Biochemist: The target is a GIY-YIG nuclease family protein from Pacificispira spongiicola: MATMEDVQNIANEYAVRYGNMNMHWSDPWDIQCNFDQTWPNNGRPGCYAIFDHDLELIYIGKTNNLGKRLGDYFKVDPTDPTRKRGVPKIPEAWGAEPNFVLTVALDNAYEAPSLEEYLIEKFQPLGNTIGIKT

The starting minibinder is: MSRKVEILRLFRISEERFSANAKAGGYKILIRGRGEDGKLVVKVVVYGEDGLKSAEFRRDSVEVDPDSEELKKIVEEVAEKALEEAESR

Co-folded model of the target and the binder:
């Protein structure tokens, strides 16, 4: 099972070995505890990795706007007194409850697809096999 | 070396689940607690200059990966503070 450190190490290795990519990593991010905070690397293109409560990797994705993508996944209902962030529209797509996120912003949006593909090939996260259409 | 643990935020998800952010010295710390087999288990991610570390705290044991006495002490203090705050909310 892949950890946050594994994902960072492999992505950084890819950047050095294959592309001269600048990796702008976020701090590890608790989805629920930070329900009222701006998503890390908001507004930037890049990749994101989703982890469950046991810190196991469940999904890797890419986007032109990290904050918008994550905000679309994990909306807060302003009328919900718990202020709990929601789950994705297809919750079974990831096979586990999402708890933590890492984001890595890239200088150029066109760099994100290759990094995403490399990480998916390396780690084969369960959520990528189920949620391949999203 | 003494590292003061400070709980920055704590969010009670349910009666058996909470999450929190903390810091200790130069480390940033993510904390999740949940009920497991009638016991509360705390998972900790410690982040600093030497990268990401993880740990599990149970009331009768602490395991840290990779093994470090400094991290064990931080995780113990963080977990105990987080549990105390979670139980008070």
């Amino acid at each position: 099972m892949a950890t946050m450190e594994d994902v960072q190490n492999i992505a950084n290795e890819y950047a050095v070995r294959y592309g001269n990519m600048n990796m702008h990593w976020s701090d590890p991010w608790d989805i629920q505890c930070n329900f009222d905070q701006t998503w890390p690397n908001n507004g930037r293109p890049g990749c994101y990795a989703i982890f469950d409560h046991d810190l196991e990797l469940i999904y890797i994705g890419k986007t032109n706007n990290l904050g918008k993508r994550l905000g679309d996944y994990f909306k807060v209902d302003p009328t919900d007194p718990t202020r709990k962030r929601g789950v994705p529209k297809i919750p079974e797509a990831w096979g586990a409850e999402p708890n933590f996120v890492l984001t890595v912003a890239l200088d150029n949006a066109y760099e994100a697809p290759s990094l995403e593909e490399y990480l998916i090939e390396k780690f084969q996260p369960l959520g990528n096999t189920i949620g391949i259409k999203t | 070396m003494s590292r003061k643990v400070e709980i920055l935020r704590l969010f009670r998800i349910s009666e058996e689940r909470f999450s929190a952010n903390a810091k200790a010295g130069g480390y940033k710390i993510l904390i999740r607690g949940r009920g497991e087999d009638g016991k509360l288990v705390v998972k900790v991610v410690v982040y600093g200059e030497d990268g990401l570390k993880s740990a599990e705290f149970r009331r009768d044991s602490v395991e840290v990966d990779p093994d470090s006495e400094e991290l064990k002490k931080i995780v113990e203090e963080v977990a105990e503070k987080a549990l105390e705050e979670a139980e008070s909310r």

Structural biologist: All structures and binding effects here are computed, not measured, and may be mistaken.

Biochemist: What does L to E at position 30, in the binder's third strand, do?

Structural biologist: It is predicted to be deleterious. Neither version docks convincingly, so contacts cannot say why. The starting design remains our reference for comparison.

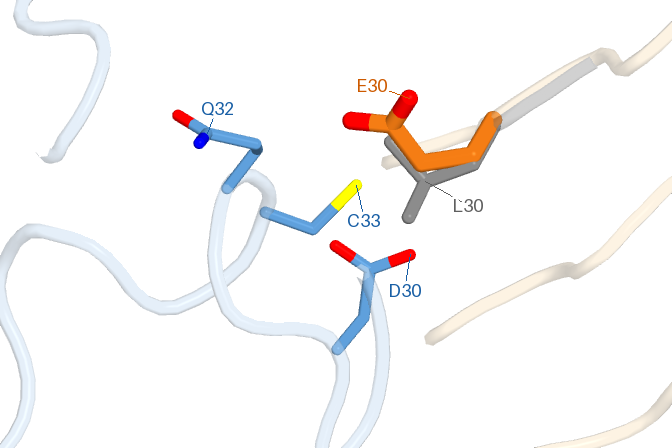
L to E at position 30 near target D30, Q32 and C33, with the old binder overlaid on the new pose (old side chain gray, new orange, target blue). In every panel, a dashed line is a polar contact in that particular model; a bond that most other predictions lack is treated as absent in the text.

Biochemist: What about V to S at position 45 with L to R at position 52?

Structural biologist: This variant is less likely to bind, by the model. Strands four and five each lose a hydrophobic side chain, but with the pose still uncertain, neither mutation can be singled out.

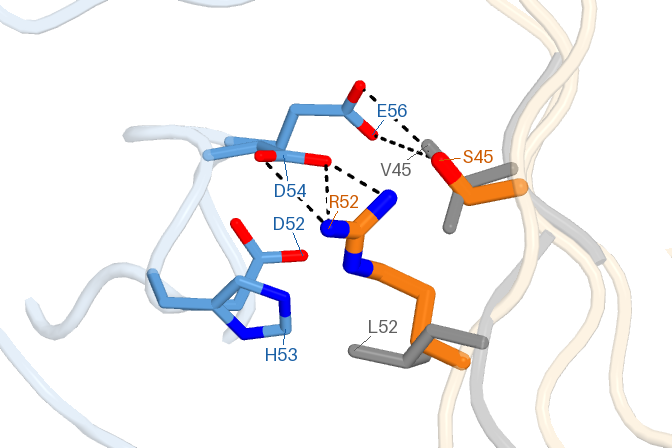
The mutations at 45 and 52 near target H53, D54 and E56, with the old binder overlaid on the new pose.

Biochemist: And R to E at position 17 with S to K at position 19?

Structural biologist: Predicted affinity decreases. The second strand has one charge reversed and another added, and again there is no reliable complex to interpret.

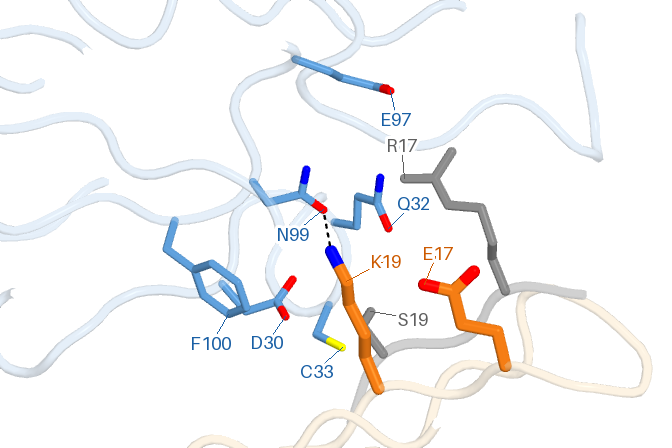
The mutations at 17 and 19 near target D30, C33 and E97.

Biochemist: Suppose we make only S to A at position 19?

Structural biologist: That is predicted to boost binding, and it becomes the reference. A credible pose emerges, with binder A19 against target C33. A small nonpolar group probably suits that cysteine better than a hydroxyl, which is costly to bury.

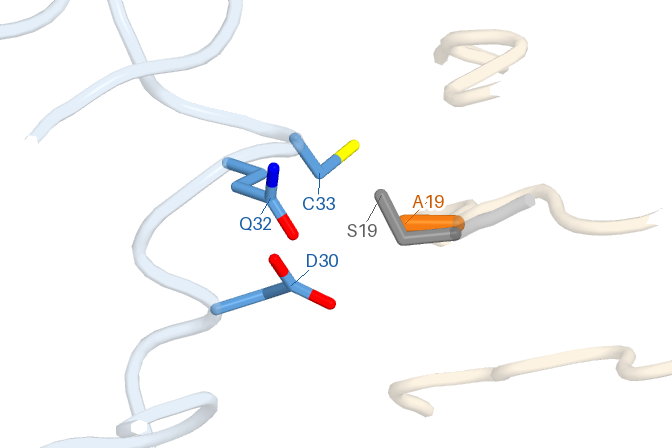
S to A at position 19, with target D30, Q32 and C33.

Biochemist: How about I to L at position 13 with S to T at position 54?

Structural biologist: The pair is predicted to be beneficial and is carried forward. In strand one, L13 keeps isoleucine's contact with target Q32 but leaves target K84. In strand five, T54 rests against target L55, which serine only grazes, perhaps thanks to the extra methyl.

Binder F11 also moves from target Q32 to C33. Less favorably, binder R32 loses a hydrogen bond to the target's N99 backbone, and binder E36 approaches the similarly charged target D54. The credit cannot be divided between the mutations.

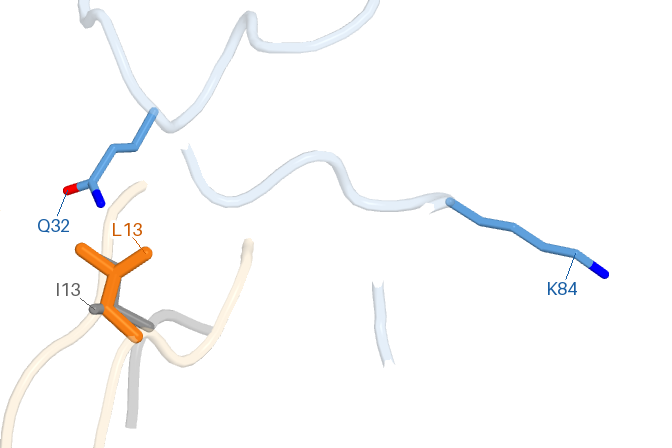
I to L at position 13, with target Q32 and K84.

Biochemist: What happens with L to V at position 30?

Structural biologist: Predicted affinity decreases sharply. In the reference, binder L30 nestles against target P28, W29 and F100; with valine, the model cannot place the binder reliably. The shorter side chain may fail to reach this hydrophobic patch, which would also suit the earlier glutamate poorly.

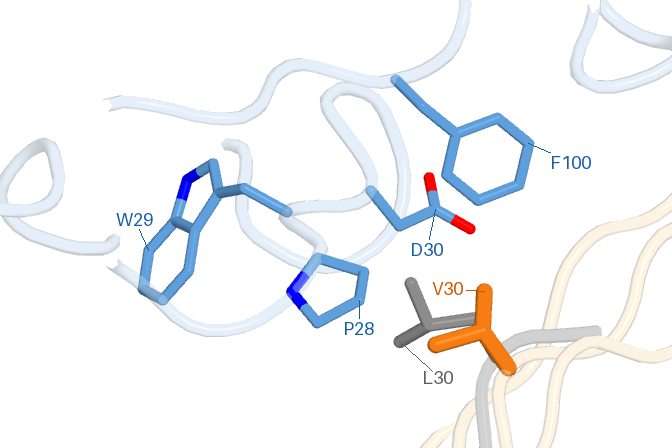
L to V at position 30, with target P28, W29 and F100.

Biochemist: And L to E at position 8, in the first strand?

Structural biologist: This variant is more likely to bind, by the model, and becomes the reference. Neither residue touches the target consistently, so the effect looks indirect. Binder K28 gains contact with target D27, and binder E36 no longer sits near target D54, possibly easing repulsion.

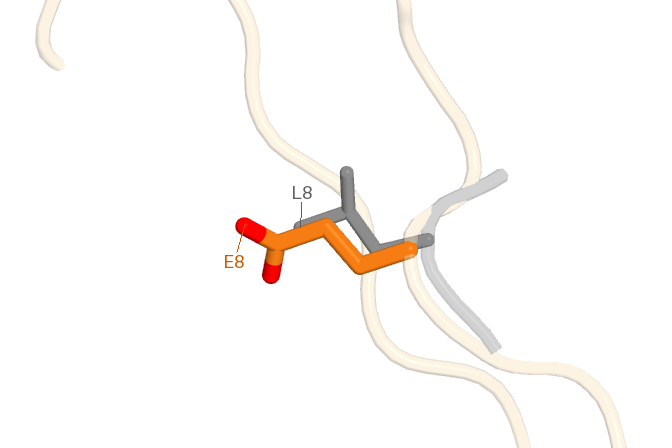
L to E at position 8, with no target residue close enough to draw.

Biochemist: What of R to K at position 32 with G to T at position 33?

Structural biologist: Together they are predicted to be neutral, so the reference stays. In strand three, K32 preserves arginine's salt bridge to target D30, hydrogen bond to N99 and packing with N99 and F100, while adding contacts with Q32 and H53. Unlike glycine, T33 makes a backbone hydrogen bond to target H53, which binder K43 now touches too. Binder K53 loses its salt bridge to target E5, perhaps offsetting these gains.

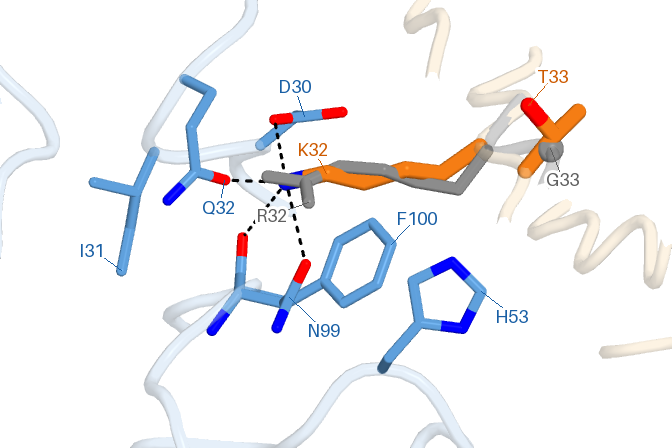
The mutations at 32 and 33, with target D30, Q32, H53, N99 and F100.

Biochemist: How does L to K at position 13 fare with K to P at position 53?

Structural biologist: They are predicted to diminish binding greatly. The docking becomes uncertain, whereas the reference has L13 against target Q32 and K53 paired with target E5. Proline removes that charge and could distort strand five, while lysine puts a charge at a packing position. Either could be responsible.

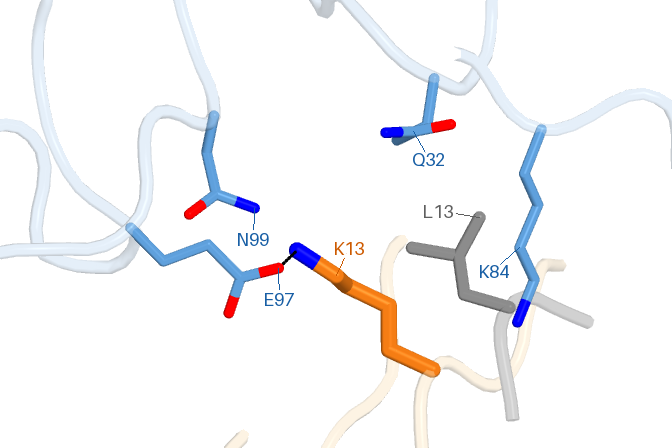
L to K at position 13, with target Q32, K84, E97 and N99.

Biochemist: And F to Y at position 11, in strand one?

Structural biologist: Predicted affinity is about unchanged, and we keep phenylalanine. F11 lies against target C33 and F35, whereas the more polar tyrosine only brushes D30 in a shifted pose. Binder R9 loses target C33 and D36, but binder R17 and K43 make new bonds to target D54, and binder R32 meets target L55, which may compensate.

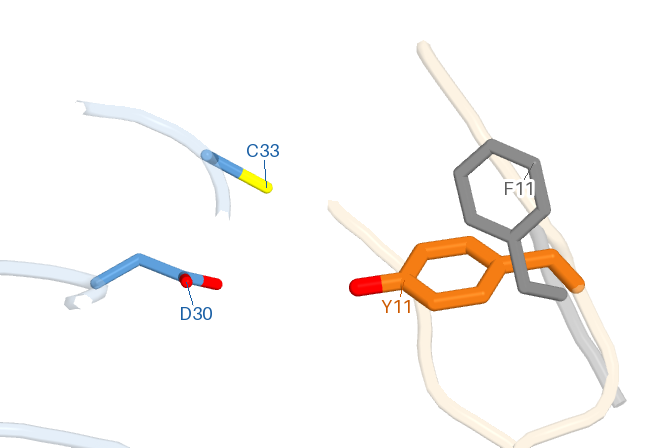
F to Y at position 11 near target D30 and C33, with the old binder overlaid on the new pose.

Biochemist: What about R to K at position 32 with D to E at position 50?

Structural biologist: The variant is about as likely to bind, by the model, and is not adopted. Lysine again holds target D30, N99 and F100 and reaches Q32 and H53, suggesting that either long, positive side chain serves. Loop position 50 has no lasting target contact with either acid.

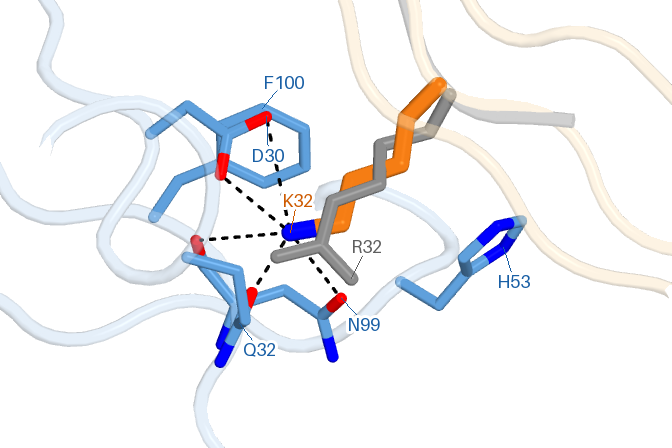
R to K at position 32, with target D30, Q32, H53, N99 and F100.

Biochemist: And R to F at position 9?

Structural biologist: That is predicted to be strongly deleterious, and no dependable pose remains. From strand one, R9 forms a salt bridge with target D36, leans on C33 and hydrogen bonds to its backbone. Phenylalanine offers neither charge nor a side-chain donor, which probably explains the loss.

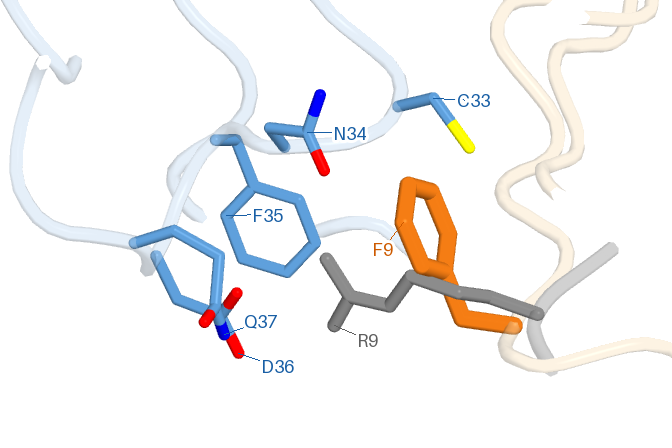
R to F at position 9 near target C33, F35 and D36, with the variant overlaid on the earlier pose.

Biochemist: What if we make R to H at both positions 17 and 34?

Structural biologist: Predicted affinity decreases. Binder R17 forms a salt bridge with target E97, and binder R34 lies against target H53; neither histidine keeps a stable contact. Histidine is shorter and mostly uncharged, so it may lack reach and attraction, though the two effects cannot be separated.

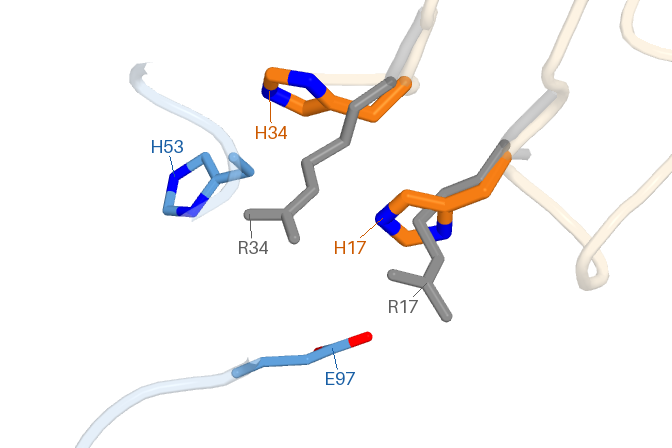
R to H at positions 17 and 34, with target H53 and E97.

Biochemist: And R to Y at position 34 alone?

Structural biologist: It is predicted to be neutral, leaving the reference in place. Tyrosine keeps the contact with target H53 and adds a hydrogen bond to D54. Reach may matter more than charge here.

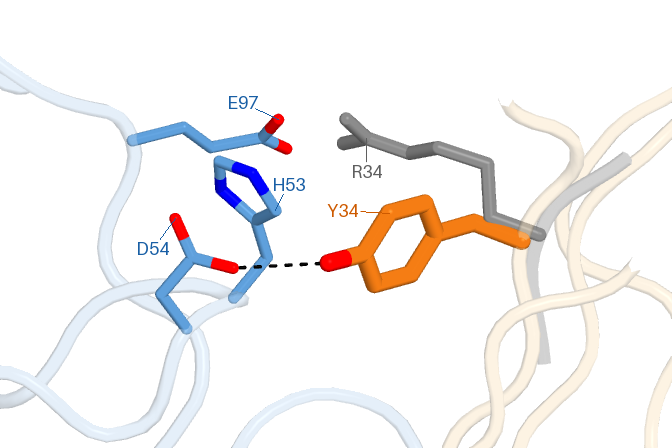
R to Y at position 34, with target H53, D54 and E97.

Biochemist: What does Y to I at position 47, in strand four, do?

Structural biologist: Predicted binding hardly changes, so tyrosine stays. Both residues sit against target D27 and P28, suggesting the ring is dispensable. The pose shifts as it does with Y11: binder R9 lets go, while binder R17, R32 and K43 make new contacts at target D54 and L55.

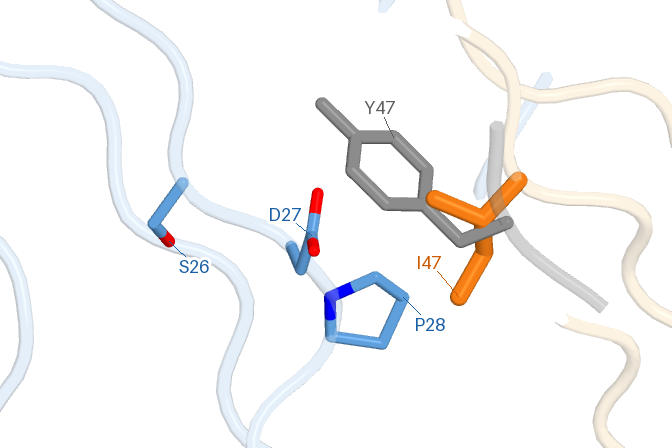
Y to I at position 47, with target S26, D27 and P28.

Biochemist: And N to D at position 21, in strand two?

Structural biologist: This is predicted to be neutral and is not kept. N21 touches target C33 and hydrogen bonds to N34; aspartate, charged and lacking the amide donor, does neither. The pose shifts and R9 disengages, perhaps balanced by binder R17 pairing with target D54 and binder R32 meeting target H53 and L55.

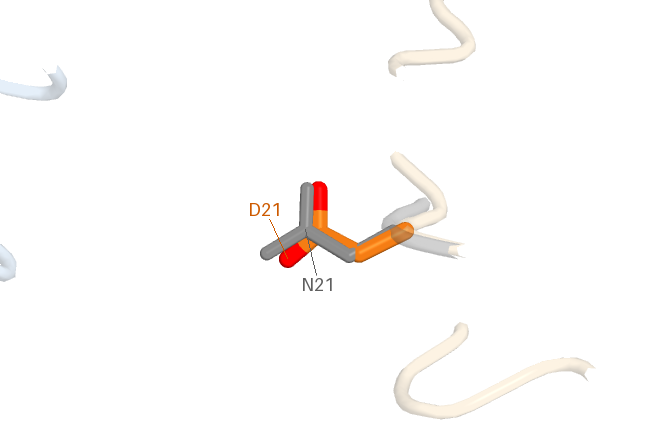
N to D at position 21, with the old binder overlaid on the new pose and no target residue close enough to draw.

Biochemist: Which design comes out best overall?

Structural biologist: The one carrying L to E at position 8, I to L at position 13, S to A at position 19 and S to T at position 54. It has a confidently modelled interface and is predicted to bind far better than the start: MSRKVEIERLFRLSEERFAANAKAGGYKILIRGRGEDGKLVVKVVVYGEDGLKTAEFRRDSVEVDPDSEELKKIVEEVAEKALEEAESR

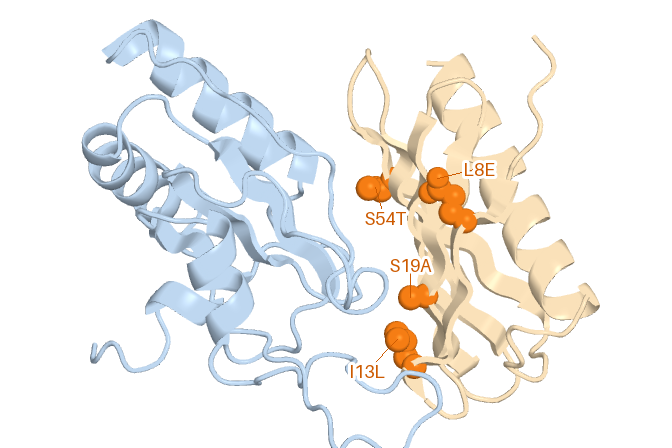
The final complex, with the target pale blue, the binder pale orange and the mutated side chains as orange spheres.

Biochemist: So what does this target want from a binder?

Structural biologist: The predictions favor a sheet with a nonpolar patch and positive side chains around it. Leucine at binder position 30 covers target P28, W29 and F100, with V45, Y47 and L52 also gathered around P28. Small, nonpolar A19 fits against target C33, alongside F11. L13 and T54, favored as a pair, meet target Q32 and L55.

For the target's acids, the model pairs binder R9 with D36, R17 with E97, K28 with D27, R32 with D30, K43 with D54 and K53 with E5. Lysine appears acceptable at 32, tyrosine at 11 or 34, and isoleucine at 47, while glutamate at 8 seems to help indirectly.

The predictions argue against shortening or charging position 30 and against phenylalanine at 9. They also disfavor, in the pairs tried, polar replacements at 45 and 52, glutamate at 17 with lysine at 19, histidines at 17 and 34, and lysine at 13 with proline at 53.